Researcher: The target is sporulation protein YqfC from Eubacteriales, possibly just one domain of it: MSSKKKPLYYKMTQAMEIPDDLTLGAVLVSLTGQEEAFIENYRGIIEYTDSRLMLATKTCKLEILGKHLVIMYYTSDELKVRGHIEQINYL

The starting binder is a nanobody: QLQLVESGGGLVQAGGSLRLSCTASGSNYDMGWFRQGPGKEREFVAYIFAKDGSIYYADSVKGRFTISRDNAKNTLYLQMNSLKSEDTAVYYCAALEPRGGTIDSVWGKGTRVTVSS

How does it sit?

Modeller: Structures and effects here come from a model's assessment of the interface, not from measurement. Numbering is sequential, without an antibody scheme. Binder Phe44, Tyr47 and Phe49 gather around target Ile46, on a strand. Binder Leu96, Ile103 and Tyr56 rest against target Ile45, Tyr48 and Ala56, respectively.

Researcher: I'm thinking about Tyr56Ile/Gly101Trp for the binder. Worth it?

Modeller: Probably not; binding is predicted to fall. Binder Tyr56 lies against target Ala56, while Gly101 has no stable partner. The new design cannot be placed reliably, and either change could be responsible. The start remains the baseline.

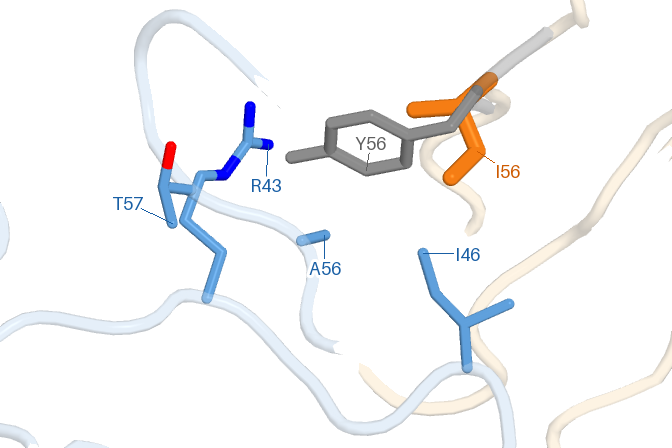
Tyr56Ile, with the old side chain gray, the new one orange, and target Arg43, Ile46, Ala56 and Thr57 blue. Here and below, any dashes link polar atoms that lie close in one sampled model; the text follows the consensus of the predictions, so the two can differ.

Researcher: Does Phe49Leu/Pro98Val hurt or help binding?

Modeller: It is predicted to help, and becomes the baseline. Binder Phe49 covers target Gly44, Ile45, Ile46 and Ala56; leucine meets Arg43 and Ala56. Binder Tyr47 gains a hydrogen bond to the target's Ile45 backbone, perhaps because leucine leaves room. Either residue at 98 only grazes target Tyr74, though the two effects aren't separated.

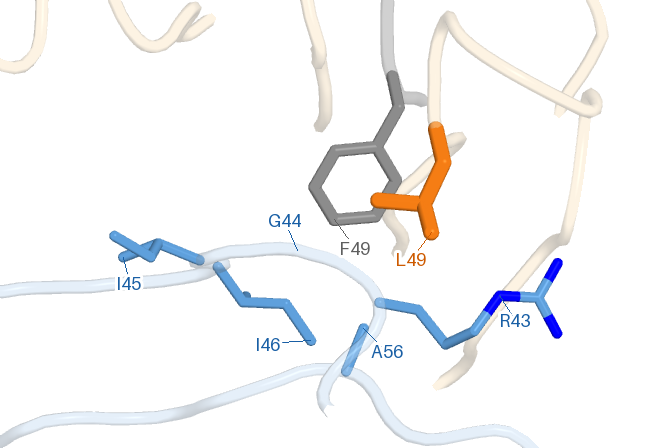
Phe49Leu beside target Arg43, Gly44, Ile45, Ile46 and Ala56.

Researcher: Is Tyr47Gly/Leu49Asp worth synthesizing for tighter binding?

Modeller: No, it is predicted to bind far worse, with no dependable placement. Glycine removes the side chain that bonds to target Ile45 and covers Ile46. Aspartate, despite target Arg43 nearby, may be costly to bury against Ala56.

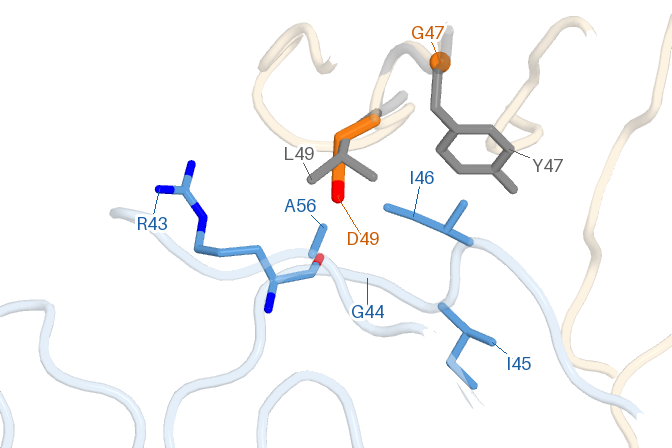
Tyr47Gly/Leu49Asp overlaid on the baseline pose, near target Arg43, Ile45, Ile46 and Ala56.

Researcher: Would Lys51Arg/Ser105Gln make the binder better?

Modeller: Probably, yes; predicted binding improves, and both carry forward. Binder Arg51 keeps lysine's hydrogen bond to the target's Arg43 backbone and adds one to the Ser76 backbone, despite Arg43's like charge. Binder Ser105 has no consistent contact in the baseline, whereas the longer glutamine bonds to the target backbone at Ile46 and Tyr48 and leans on Glu47. Either change may contribute.

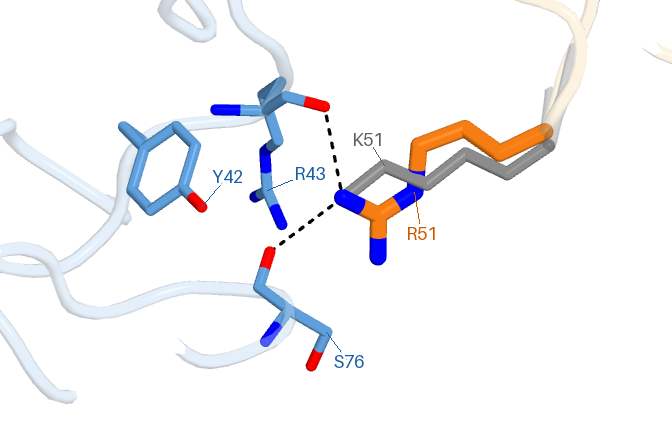
Lys51Arg with target Tyr42, Arg43 and Ser76.

Researcher: How about Tyr56Arg/Ile103Trp? Worth it?

Modeller: Probably not; a large drop is predicted, and the pose becomes uncertain. Binder Tyr56 now touches target Ala56 and Lys61 and bonds to the Thr57 backbone, while Ile103 sits against target Tyr48 and Tyr74. Arginine might be repelled by Lys61, and tryptophan might crowd the tyrosines.

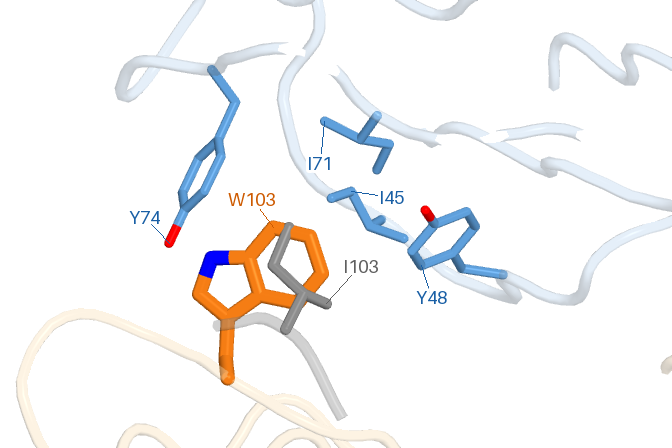
Ile103Trp overlaid on the baseline pose, among target Ile45, Tyr48, Ile71 and Tyr74.

Researcher: Say whether Gln105Tyr hurts or helps.

Modeller: It hurts badly in the prediction, leaving no trustworthy pose. Glutamine's amide can both donate and accept hydrogen bonds along the target backbone at Ile46 and Tyr48. A rigid ring with one hydroxyl probably cannot match that geometry.

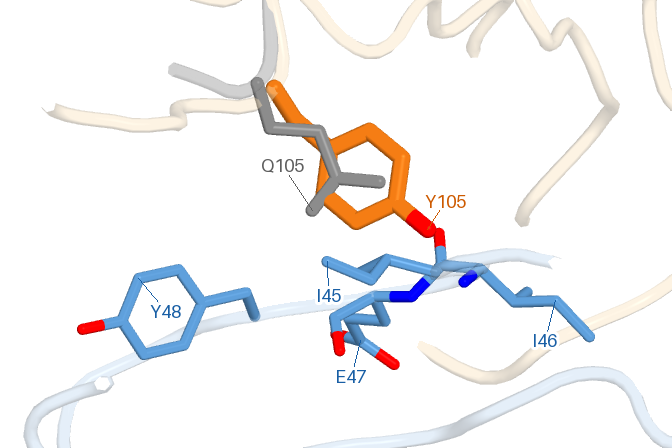
Gln105Tyr overlaid on the baseline pose, along target Ile45 to Tyr48.

Researcher: Is Ile103Leu worth making for tighter binding?

Modeller: No, it is expected to bind worse. Both side chains contact target Tyr48 and Tyr74, but binder Tyr47 loses its packing against target Ile45. The different branching may shift how the binder sits.

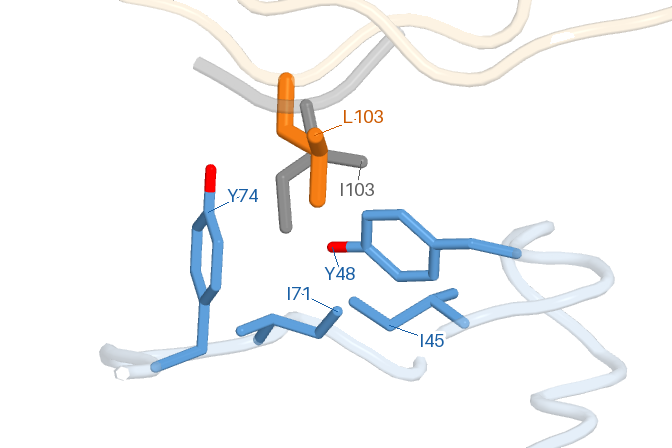
Ile103Leu among target Ile45, Tyr48, Ile71 and Tyr74.

Researcher: Would Tyr56Leu improve the binder?

Modeller: Probably not; it looks far worse in the model, which finds no convincing placement. Leucine is hydrophobic but lacks tyrosine's hydroxyl and flat ring. That suggests the bond to target Thr57, the fit against Ala56 and Lys61, or both, matter.

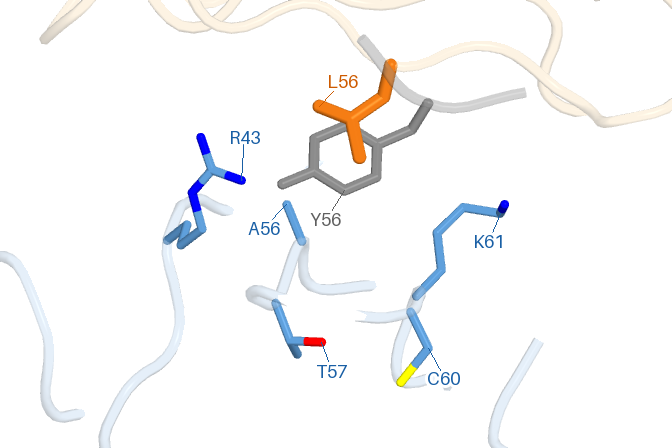
Tyr56Leu near target Ala56, Thr57, Cys60 and Lys61.

Researcher: I'm considering Ile103Pro/Gln105Thr. Worth it?

Modeller: Probably not; predicted binding falls steeply. Proline alters the surface facing target Tyr48 and Tyr74, and threonine may be too short for glutamine's bonds to the target backbone. Without a reliable pose, this design alone can't tell those effects apart.

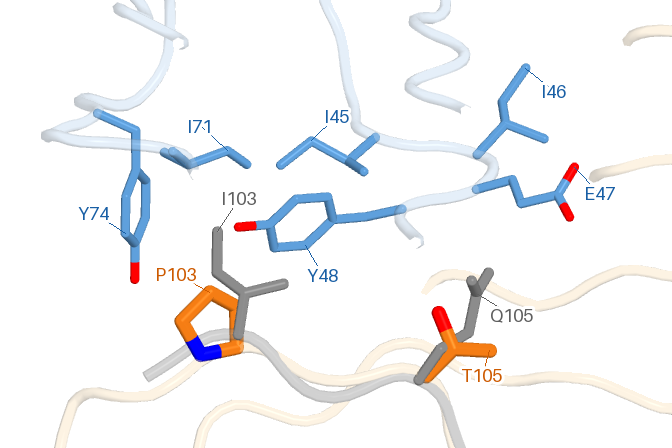
Ile103Pro/Gln105Thr overlaid on the baseline pose, near target Ile46, Glu47, Tyr48 and Tyr74.

Researcher: Does Glu97Tyr/Thr102Asn/Gln105Phe help or hurt?

Modeller: It is predicted to hurt greatly, and the new contacts are unresolved. Binder Glu97 has no regular partner, and Thr102 only brushes target Tyr74. Phenylalanine's side chain cannot hydrogen-bond to the target strand, making it the likeliest cause given Gln105Tyr, though it isn't isolated.

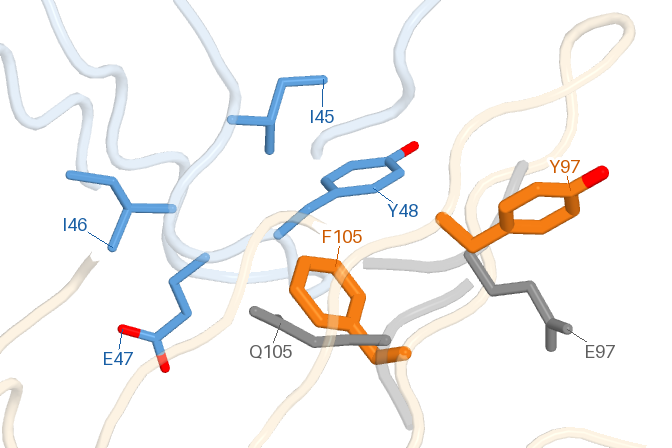
Glu97Tyr/Gln105Phe overlaid on the baseline pose, with target Ile45 to Tyr48.

Researcher: Is Leu49Arg/Ile103Met/Gln105Ile worth synthesizing?

Modeller: No, computed binding is much worse, with no settled pose. Arginine brings positive charge toward target Arg43, methionine puts a more flexible chain by Tyr48 and Tyr74, and isoleucine removes the amide that bonds to the target strand. Any of these could contribute.

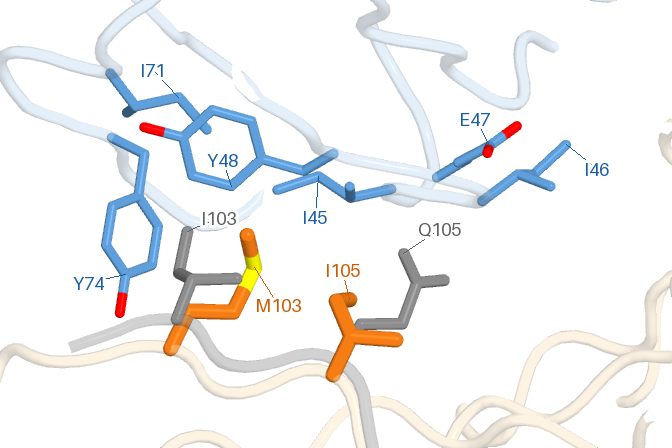
Ile103Met/Gln105Ile overlaid on the baseline pose, near target Ile46, Glu47, Tyr48 and Tyr74.

Researcher: Would Tyr47Ile/Tyr56Gln make it better?

Modeller: Probably not; the prediction is far worse and the placement unclear. These binder tyrosines bond to the target backbone at Ile45 and Thr57 while covering nearby side chains. Isoleucine offers no polar tip and glutamine no ring, so presumably neither does both jobs.

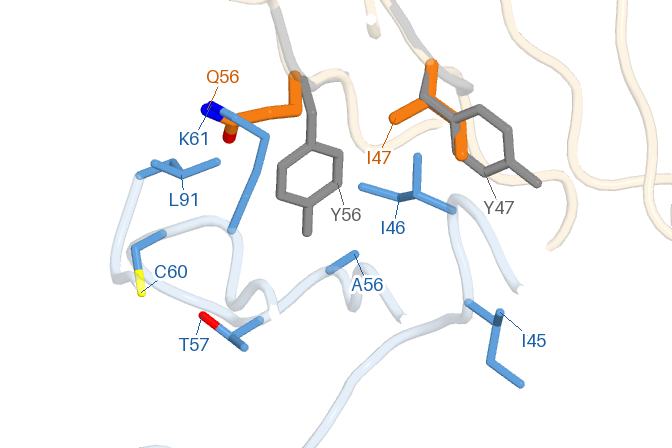
Tyr47Ile/Tyr56Gln overlaid on the baseline pose, near target Ile45, Ile46, Ala56, Thr57 and Lys61.

Researcher: What about Ile103Pro alone? Worth it?

Modeller: Probably, yes. A gain is predicted, making this the baseline. Proline keeps the contacts with target Tyr48 and Tyr74 and adds Ile45; its compact ring may also steady the binder loop. This points to Gln105Thr as the liability in the earlier pair.

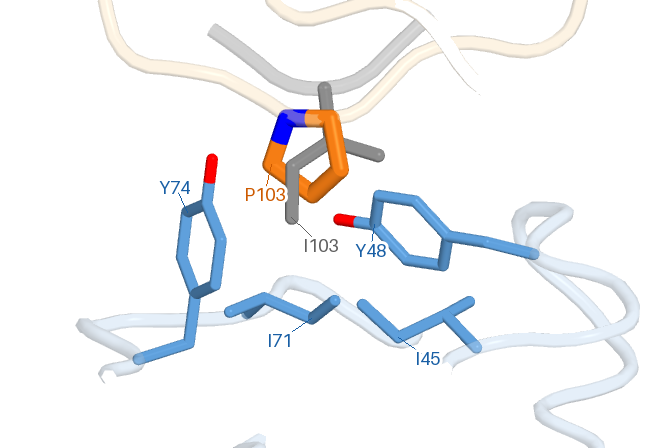
Ile103Pro among target Ile45, Tyr48, Ile71 and Tyr74.

Researcher: Say whether Ser54Asp/Ile55Thr/Thr102Leu hurts or helps.

Modeller: It helps predicted binding, and all three join the baseline. Binder Ser54 has no lasting contact, but aspartate forms a salt bridge with target Arg43. Binder Leu102 skims target Ile71 through Tyr74, where threonine grazes only Tyr74. Position 55 has no steady partner either way. The salt bridge is a plausible cause, but its share is unknown.

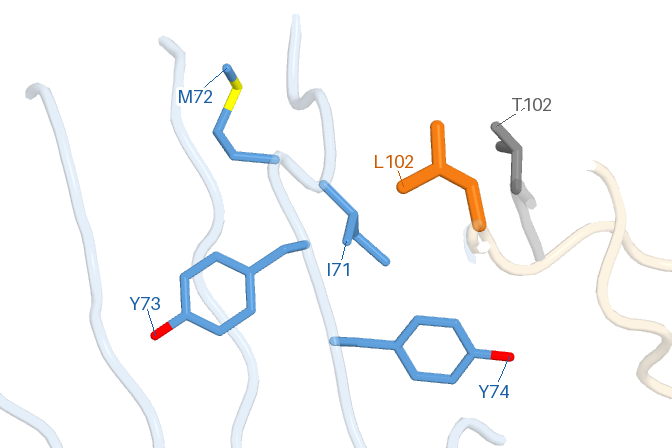
Thr102Leu beside target Ile71, Met72, Tyr73 and Tyr74.

Researcher: Is Asn28Gly/Gly100Arg/Asp104Ser worth synthesizing for tighter binding?

Modeller: Probably not; modelled binding looks about the same, so the baseline stays. None of these binder positions engages the target consistently, before or after, which may explain why even the shifts in charge are tolerated.

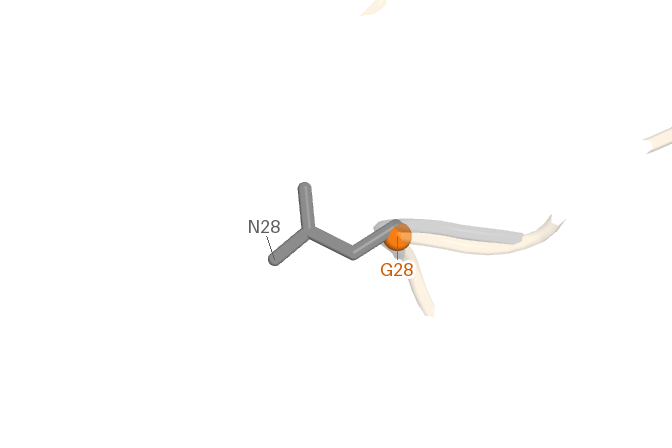
Asn28Gly, with no target residue near enough to draw.

Researcher: Would Leu102Asn/Pro103Ile make the binder better?

Modeller: Probably not; it is predicted to be worse. Binder Asn102 keeps only a faint touch on target Tyr74. Binder Gln105 stops resting on target Glu47, although Val98 gains packing against target Tyr74. Isoleucine meets target Ile45, Tyr48, Ile71 and Tyr74, just as proline now does, so those contacts don't explain a preference for proline.

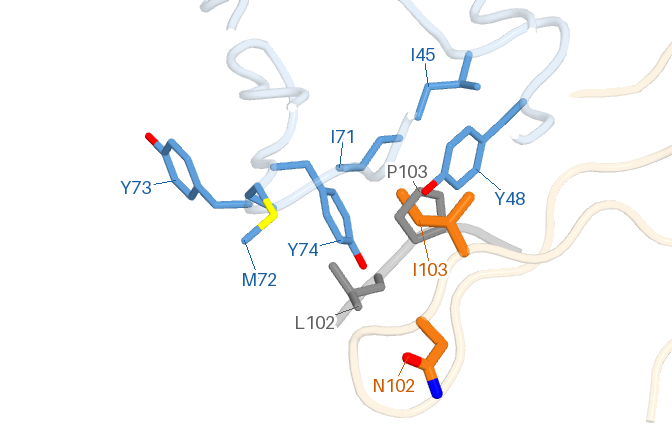
Leu102Asn/Pro103Ile with target Ile45, Tyr48 and Ile71 to Tyr74.

Researcher: I'm thinking about Leu96Lys/Leu102Val. Worth it?

Modeller: Probably not; binding is predicted to fall sharply. Lysine, like leucine, lies against target Ile45, but brings charge to a hydrophobic spot. Valine grazes only target Tyr74. Binder Gln105 loses both bonds to the target backbone and its Glu47 contact, suggesting that one or both changes displace the loop.

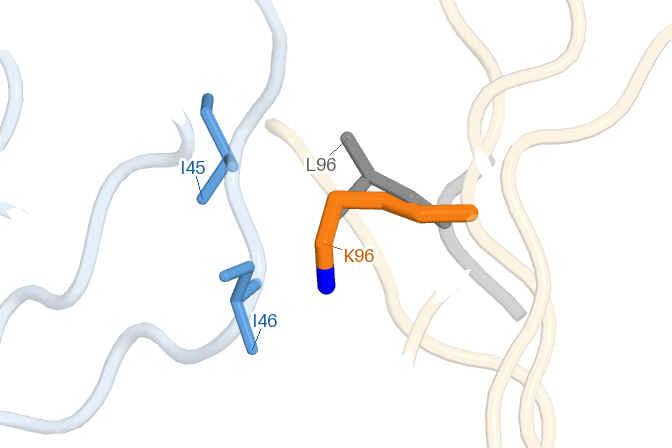
Leu96Lys beside target Ile45 and Ile46.

Researcher: Which design comes out best overall?

Modeller: The one carrying Phe49Leu/Lys51Arg/Ser54Asp/Ile55Thr/Pro98Val/Thr102Leu/Ile103Pro/Ser105Gln: QLQLVESGGGLVQAGGSLRLSCTASGSNYDMGWFRQGPGKEREFVAYILARDGDTYYADSVKGRFTISRDNAKNTLYLQMNSLKSEDTAVYYCAALEVRGGLPDQVWGKGTRVTVSS

It is predicted to bind far better than the start, with moderate confidence in its interface.

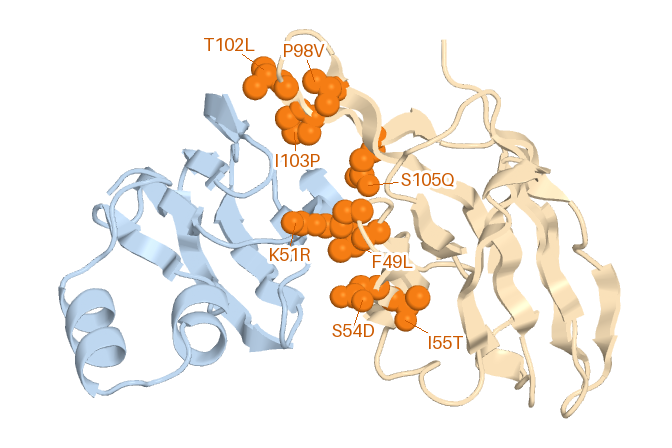
The whole final complex, with the target pale blue, the binder pale orange and side chains that differ from the start as orange spheres.

Researcher: What does this target want from a binder?

Modeller: The predictions favor covering its hydrophobic strand residues while hydrogen-bonding to its backbone. Binder Phe34, Phe44, Tyr47 and Leu96 cover the patch at target Ile45 and Ile46, while binder Tyr47, Tyr56, Tyr57 and Gln105 supply those bonds. Single changes give the clearest support to tyrosine at 56, glutamine at 105 and compact proline at 103. Grouped changes suggest leucine at 49 and 102, arginine at 51, and aspartate at 54, which joins binder Asp52 in pairing with target Arg43.

The predictions disfavor aliphatic replacements for binder Tyr56, and aromatic or short branched replacements for Gln105. Removing binder Tyr47 or putting charge at 49 or 96 also looks risky, though that evidence comes only from combined changes.